The starting design was an antibody Fv modelled against a bacterial HTH cro/C1-type domain-containing protein. Every structure and outcome reported here came from a prediction, not an experiment.

Target sequence: MKNSIKVERARHDLTQEALAERLGVSRQTINSMEKGKYVPSTVLALKLADVFGVGVEALFALEESDWQKG

Starting design: VH: EVQLVQSGAEVKKPGESLKISCKGSGYTSTRVFIGWVRQMPGKGLEWMGIIHLYYGDTRYSPSFQGQVTISADKSITTAYLQWSSLKASDTAMYYCARSMQYGYFEYWGQGTLVTVSS VL: DIVMTQTPLSSPVTLGQPASISCRSSQSLELFFGYTALSWLQQRPGQPPRLLIYDASNRASGVPDRFSGSGAGTDFTLKISRVEAEDVGVYYCMQSLKYPWTFGGGTKVEIK

Modelled complex:
């Protein structure tokens, strides 16, 4: 799954730490999401969308590999 | 329906302070951004800055940094634009605008005309 | 700062004829997933600005379909297919990719 979290965070002029505080997660969790190493829960994804003021589809997009069994 | 209602026109002298307001109503959530835009007489639009009503964080255009204060009272869904010492060059129309979907101003206030003259 | 350059400065148009307004940004306004940090505003005489187009090409609620936005990257266009008397005013493009957000200088549409 692709994400634009880093780009949207930069548009808001927010640090990883400031974003983490708003979401109730660690800064490391933000960093892992931005690098694509952690896929957020539905709740966390909706919180991200709310914090940024965008739709969830502006932050995440499926990739071909997301449809493949593991 | 969302409405932004701004405080009334002001006539001031240089050196006086001023605080103008922008109150949201209708289906307005405090999880929105309010921007302030200046339009000098006969001129275009200038972005002054933005505030998140819920979180309270602000960003200013460099041209306005240190010249005005943007603030909010989320309990009454209101944003403010404030000068500590007005200059004649502050004579302009001031608009507030709401950005719920980040990046565009879906709703605009009616404007507040500020006239600063000796 | 991202500089937004609008042309023409003034566009006198015969009623019922098309108008075309150009906006160029000093850097790309493209976001991920096909989104674009560009909007168009209309300001009728004596009125506050009004959102016409967001995301470069999407009409805002209540905006007639004679208004259309197009373009990508650094070059954007607002078109009015058939200008009506109520379309008189000043049109602004705005970028929201990077603080400070910036407007184009405006294009005045008027009936000749």
């Amino acid at each position: 799954m692709k994400n634009s979290i880093k780009v949207e965070r930069a548009r808001h002029d927010l640090t990883q730490e400031a974003l983490a505080e708003r979401l109730g997660v660690s800064r490391q969790t933000i960093n892992s999401m931005e690098k694509g190493k952690y896929v957020p829960s539905t709740v966390l994804a909706l919180k991200l969308a709310d914090v940024f003021g965008v739709g969830v589809e502006a932050l995440f997009a499926l990739e071909e590999s997301d449809w493949q069994k593991g | 329906e969302v409405q932004l209602v701004q405080s009334g026109a002001e006539v001031k002298k240089p050196g006086e302070s001023l605080k103008i307001s922008c109150k949201g109503s209708g289906y307005t959530s405090t999880r929105v951004f309010i921007g302030w835009v200046r339009q000098m007489p006969g001129k275009g639009l200038e972005w002054m800055g933005i505030i998140h009503l819920y979180y309270g964080d602000t960003r200013y255009s460099p041209s306005f940094q240190g010249q005005v204060t943007i603030s909010a009272d989320k309990s009454i869904t209101t944003a403010y634009l404030q000068w500590s010492s007005l200059k004649a060059s502050d004579t302009a129309m001031y608009y507030c605008a709401r950005s719920m979907q980040y990046g565009y101003f879906e709703y605009w206030g009616q404007g507040t005309l500020v006239t600063v003259s000796s | 700062d991202i500089v937004m350059t609008q042309t023409p400065l003034s566009s006198p148009v015969t009623l019922g004829q098309p108008a075309s307004i150009s906006c160029r940004s000093s850097q790309s306004l493209e976001l991920f997933f096909g989104y674009t940090a560009l909007s168009w505003l209309q300001q009728r005489p004596g009125q506050p600005p009004r959102l016409l187009i967001y995301d470069a090409s999407n009409r805002a609620s209540g905006v007639p379909d004679r208004f259309s936005g197009s373009g990508a990257g650094t070059d954007f266009t607002l078109k009015i297919s058939r200008v009506e008397a109520e379309d008189v005013g000043v049109y602004y493009c705005m970028q929201s990719l990077k603080y400070p957000w910036t407007f184009g200088g405006g294009t005045k549409v008027e009936i000749k």

Binder residues carry the prefix H: (heavy chain) or L: (light chain) and are numbered sequentially along each chain; target residues have no prefix.

Both chains converged on target R11, H12 and D13. H:Y102 lay against R11, H12 and G53, while L:L31 and L:S96 also held R11, H:F33 met H12, and L:Y99 covered H12 and D13. Salt bridges joined H:R31 to D50, H:R59 to D13 and H:D57 to R22, which also supported H:Y55. In CDR-L1, L:F32, L:F33 and L:Y35 spread over the target's N-terminal segment and the stretch from A58 to A61.

## Mutant 1: L:Y35F + L:Y99F

With L:Y35F + L:Y99F, predicted engagement with the target faded sharply. L:Y35 had rested on target A58 and L:Y99 on H12 and D13, but the mutant could not be placed reliably. Both rings were retained, so at least one hydroxyl probably mattered, although the contacts did not show why. The starting design remained the running best.

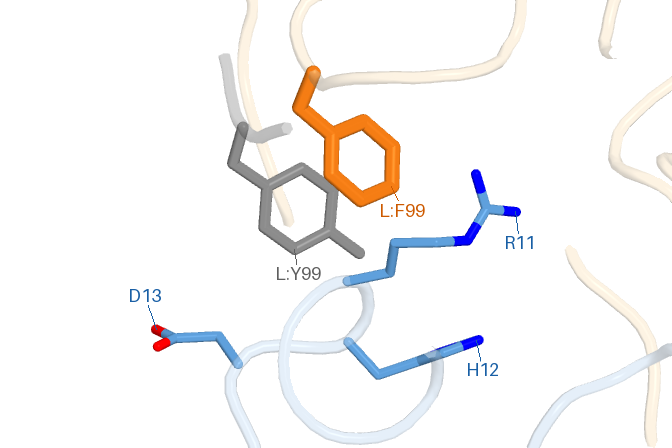
L:Y99F beside target R11, H12 and D13, with the old side chain in gray, the new one in orange and target residues in blue. Only one of the repeated predictions is pictured each time, with dashes for its possible hydrogen bonds; a bond that most other predictions lack is treated as absent in the text.

## Mutant 2: H:Y55Q

The H:Y55Q mutant, modelled with the target, was seemingly a much weaker binder and was dropped. The CDR-H2 tyrosine had lain against target R22, and no dependable complex emerged without it. An aromatic ring offers arginine a broad face that glutamine probably could not supply.

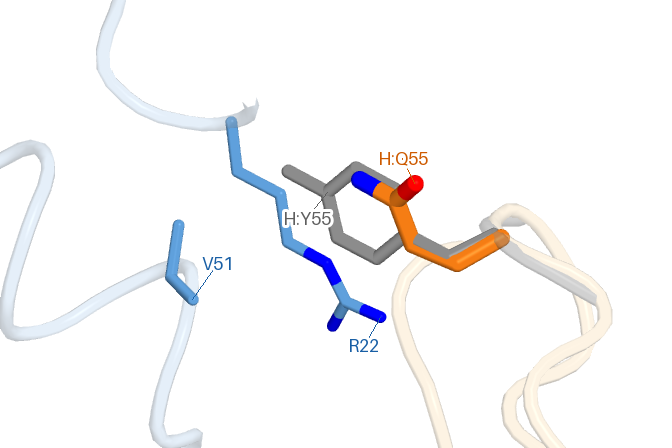
H:Y55Q, overlaid on the earlier design's pose, with target R22 and V51.

## Mutant 3: L:F32S + L:F33L

L:F32S + L:F33L made essentially no difference to predicted complex formation. L:S32 only grazed target S4 and V7, where phenylalanine had packed. L:L33 kept K2, L59, F60 and A61, lost N3 and A58, and gained S4. This part of CDR-L1 apparently did not require aromatic rings, but the pair was not carried forward.

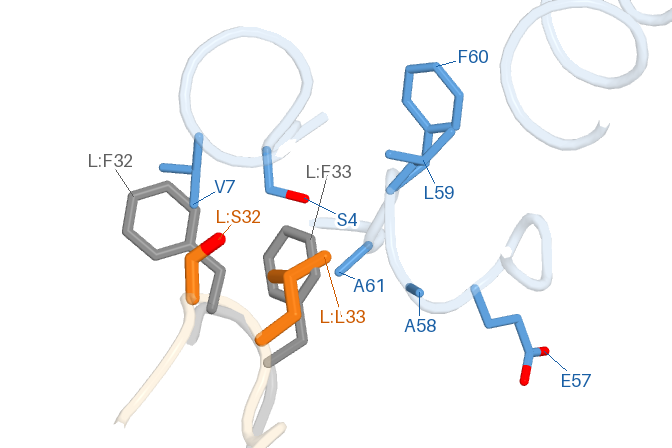
L:F32S + L:F33L with target S4, V7 and E57 through A61.

## Mutant 4: H:Q101H + L:S96Y

The H:Q101H + L:S96Y mutant's computed engagement fell steeply, and it was set aside. H:Q101 had only brushed target G53, whereas L:S96 had hydrogen-bonded to R11 through both backbone and side chain. Tyrosine may have crowded that arginine, but the mutant's placement was uncertain and neither substitution was tested alone.

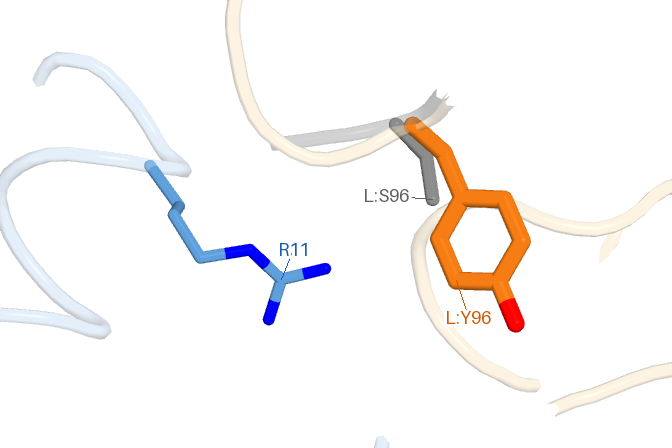
L:S96Y beside target R11.

## Mutant 5: H:Q101Y + H:Y102H

Modelled with the target, H:Q101Y + H:Y102H appeared to bind far more weakly and was not kept. Of these CDR-H3 neighbours, H:Y102 had been much more involved, lying against target R11, H12 and G53 and hydrogen-bonding to the backbones of R11 and G53. The smaller, more polar histidine may have filled that site poorly, though there was no trustworthy structure to confirm it.

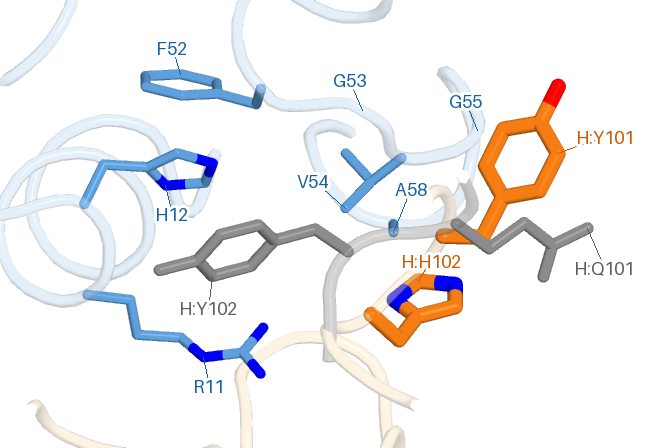
H:Q101Y + H:Y102H, overlaid on the earlier design's pose, with target R11, H12, F52 through G55 and A58.

## Mutant 6: H:D57M

The predicted consequence of H:D57M for complex formation was a large loss. Neutral methionine could not replace the CDR-H2 aspartate's salt bridge to target R22, and the mutant found no convincing binding position. Together with mutant 2, this suggested that R22 needed both an acidic and an aromatic partner. The aspartate was retained.

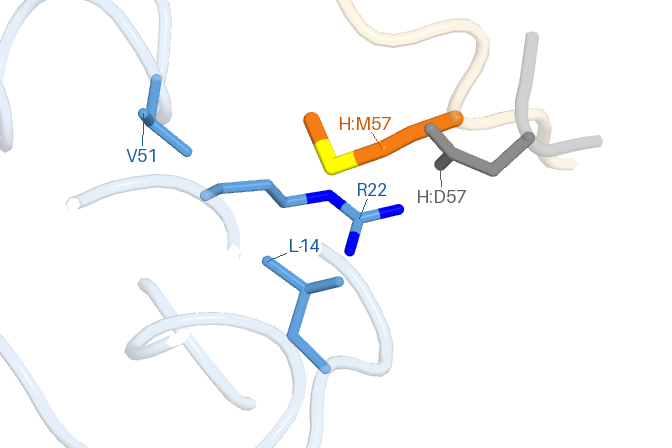
H:D57M with target L14, R22 and V51.

## Mutant 7: H:Q101Y

With H:Q101Y alone, predicted engagement intensified. Where glutamine had scarcely reached target G53, tyrosine lay against V54 and hydrogen-bonded to the backbone of G55, probably extending the hold of CDR-H3 along this target loop. The result pointed to H:Y102H, alone or in combination, as the liability in mutant 5. This mutant became the running best.

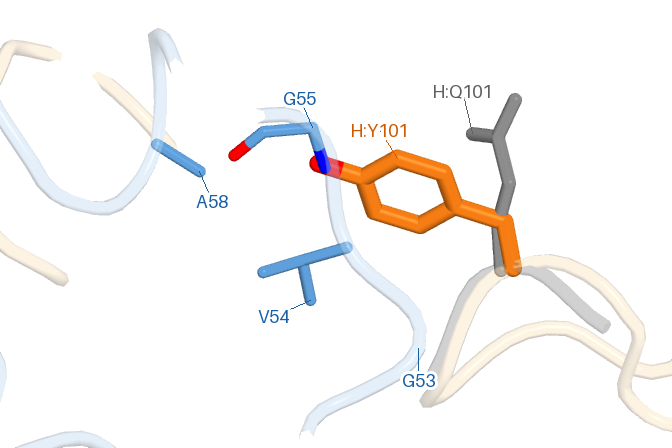
H:Q101Y with target G53, V54, G55 and A58.

## Mutant 8: L:L97D

The L:L97D mutant was modelled as a much weaker binder than the running best and was discarded. The CDR-L3 leucine had made only marginal contact with target R11, yet aspartate left the complex poorly defined despite its complementary charge. That slight contact did not explain the loss; leucine may instead have supported the loop's shape.

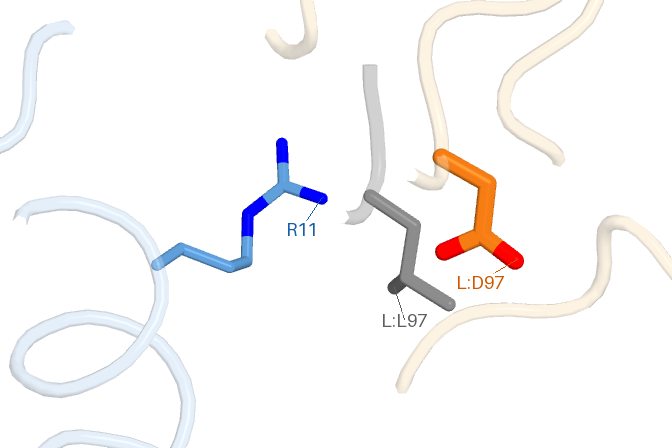
L:L97D beside target R11.

## Mutant 9: H:Y102F + L:L31I

H:Y102F + L:L31I brought a gain in predicted complex formation. H:F102 gave up the hydrogen bond to the backbone of target R11 but kept the packing against R11, H12 and G53 and the backbone bond to G53. L:I31 met R11 as leucine had, while L:F32 lost its contact with V7. The tyrosine hydroxyl thus seemed dispensable, although the contacts neither explained the gain nor assigned it to one substitution. Both joined H:Q101Y in the running best.

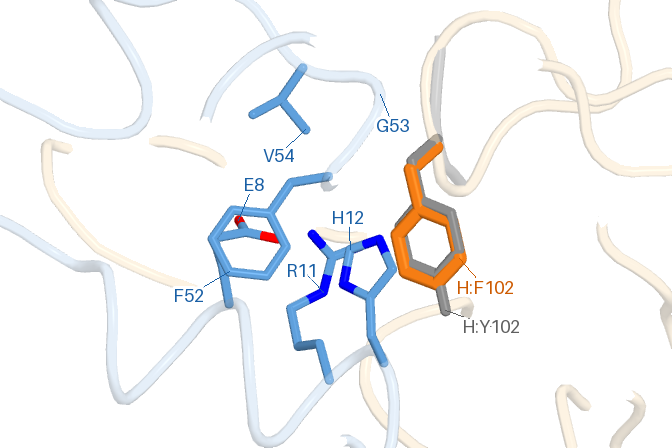
H:Y102F with target E8, R11, H12 and F52 through V54.

## Mutant 10: H:Y101S

The H:Y101S mutant's expected engagement with the target dropped markedly. Tyrosine had packed against target V54, and with serine the Fv had no well-supported placement. Since glutamine had also fared worse than tyrosine, the position seemed to need a large ring that reached the target loop, not merely a polar group. Tyrosine stayed.

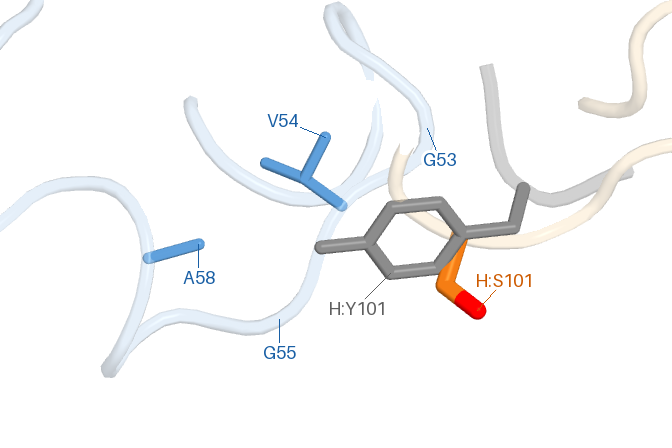
H:Y101S with target G53, V54, G55 and A58.

## Mutant 11: H:F102I + L:L97W

In the model, H:F102I + L:L97W was seemingly a far weaker binder, leaving the running best unchanged. H:F102 had covered target R11, H12 and G53, and L:L97 by then also packed against R11. Isoleucine removed a flat ring and tryptophan added bulk beside the same arginine. Either could have been responsible, and no reliable complex was available to distinguish them.

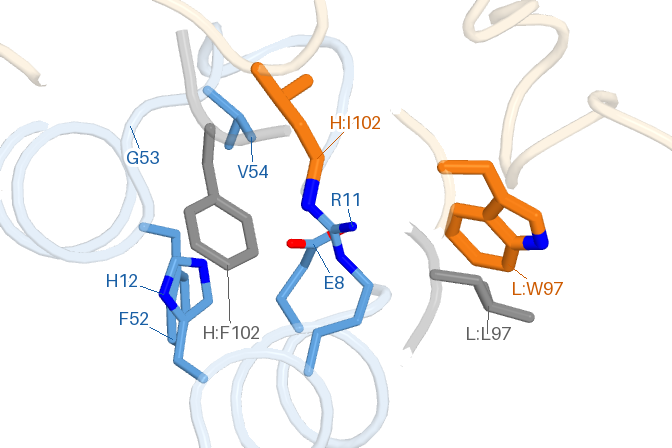
H:F102I + L:L97W with target E8, R11, H12 and F52 through V54.

## Mutant 12: L:I31L + L:Y35N

For L:I31L + L:Y35N, the computed effect on complex formation was a loss. The restored leucine still met target R11, but L:N35 hardly reached A58, whereas tyrosine had covered both E57 and A58. Reduced packing on that helix was a plausible cause, though the reversion may also have undone part of the gain in mutant 9. Neither substitution was kept.

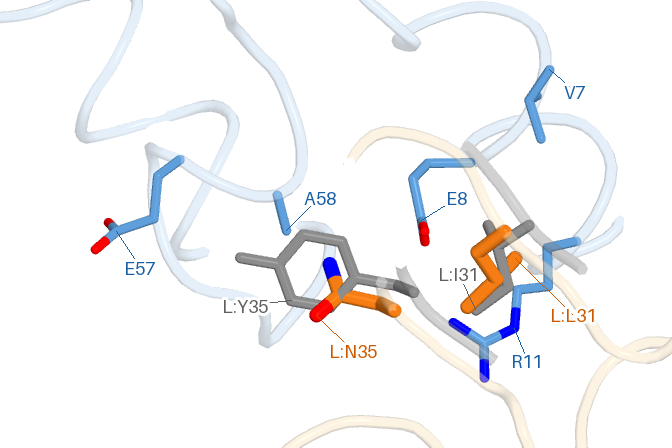
L:I31L + L:Y35N with target V7, E8, R11, E57 and A58.

## Mutant 13: H:R31N + L:Y35E

With H:R31N + L:Y35E, modelled engagement weakened greatly, and the pair was rejected. In CDR-H1, H:N31 stayed against target D50 but traded the salt bridge for hydrogen bonds to its side chain and backbone. L:E35 lost the packing on E57 and A58 and brought a negative charge near E8, while H:Y101 lost contact with V54. Repulsion, the missing salt bridge and reduced packing may all have contributed.

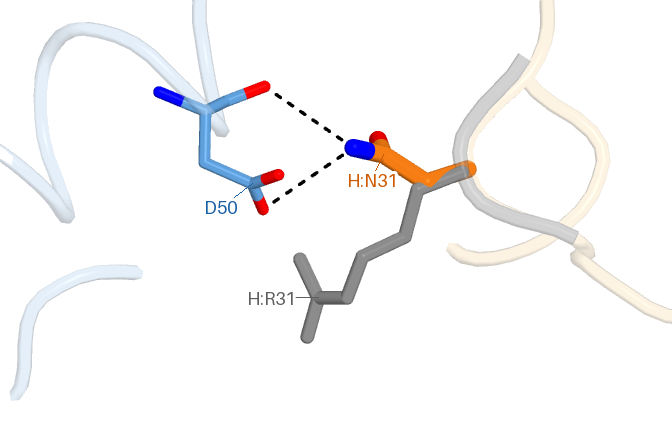
H:R31N beside target D50.

## Mutant 14: H:M100V + L:F32P

The H:M100V + L:F32P mutant, modelled in complex with the target, was seemingly a stronger binder and became the running best. H:V100 only skimmed target G53, as methionine had. L:P32 kept the contact with S4 and recovered the one with V7. Proline may have steadied CDR-L1 in a suitable shape, but an indirect contribution from valine could not be excluded.

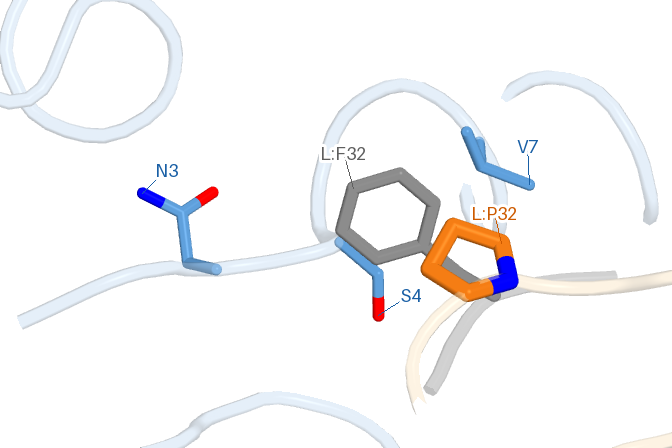
L:F32P with target N3, S4 and V7.

## Mutant 15: H:Y55K

H:Y55K led to a loss in predicted complex formation and was not adopted. Lysine gave up the tyrosine's packing on target R22 and formed a salt bridge with D50, while H:R31 gained a hydrogen bond to the backbone of A49. These additions apparently did not make up for the missing ring, in line with the glutamine result in mutant 2.

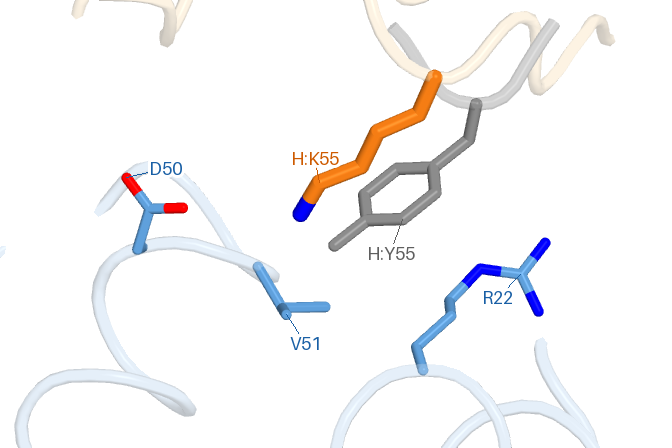
H:Y55K with target R22, D50 and V51.

## Overall ranking and target preferences

Mutant 14 ranked highest, with a confidently modelled interface and predicted binding far better than that of the starting design. It carried H:M100V + H:Q101Y + H:Y102F + L:L31I + L:F32P.

Final design: VH: EVQLVQSGAEVKKPGESLKISCKGSGYTSTRVFIGWVRQMPGKGLEWMGIIHLYYGDTRYSPSFQGQVTISADKSITTAYLQWSSLKASDTAMYYCARSVYFGYFEYWGQGTLVTVSS VL: DIVMTQTPLSSPVTLGQPASISCRSSQSLEIPFGYTALSWLQQRPGQPPRLLIYDASNRASGVPDRFSGSGAGTDFTLKISRVEAEDVGVYYCMQSLKYPWTFGGGTKVEIK

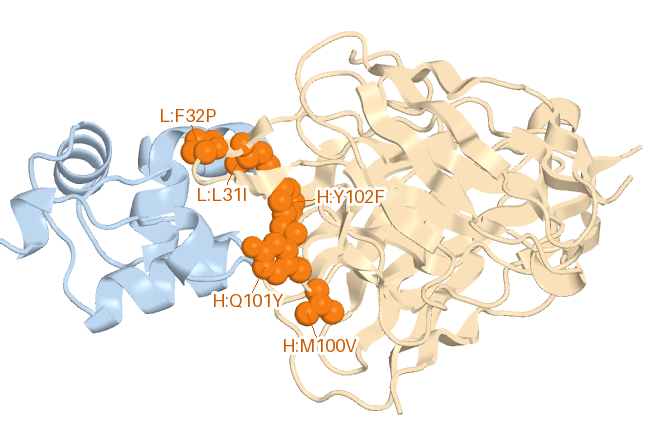
The whole final complex, with the target in pale blue, the binder in pale orange and side chains that differ from the start as orange spheres.

The predictions favored two aromatic residues in CDR-H3: H:Y101 against target V54, the only gain traced to a single substitution, and H:F102 across R11, H12 and G53. Around them, the best design placed aliphatic L:I31 and small, polar L:S96 at R11, with H:F33 and L:Y99 at H12. It matched the target's charges through H:R31 at D50, H:R59 at D13 and H:D57 at R22, where the ring of H:Y55 was also preferred. H:F33 and H:R59 were never varied. CDR-L1 did best with L:P32 on S4 and V7, L:F33 over the terminal segments and L:Y35 on A58, and the first two of these positions tolerated smaller side chains.

Single substitutions argued against removing the acid or the ring facing R22, shrinking H:Y101 to a polar residue, or putting an acid in place of L:L97. Paired substitutions argued, less conclusively, against histidine or isoleucine in place of H:F102, added bulk at L:S96 or L:L97, neutralizing H:R31, and replacing L:Y35 or L:Y99, particularly where a negative charge came near target E8.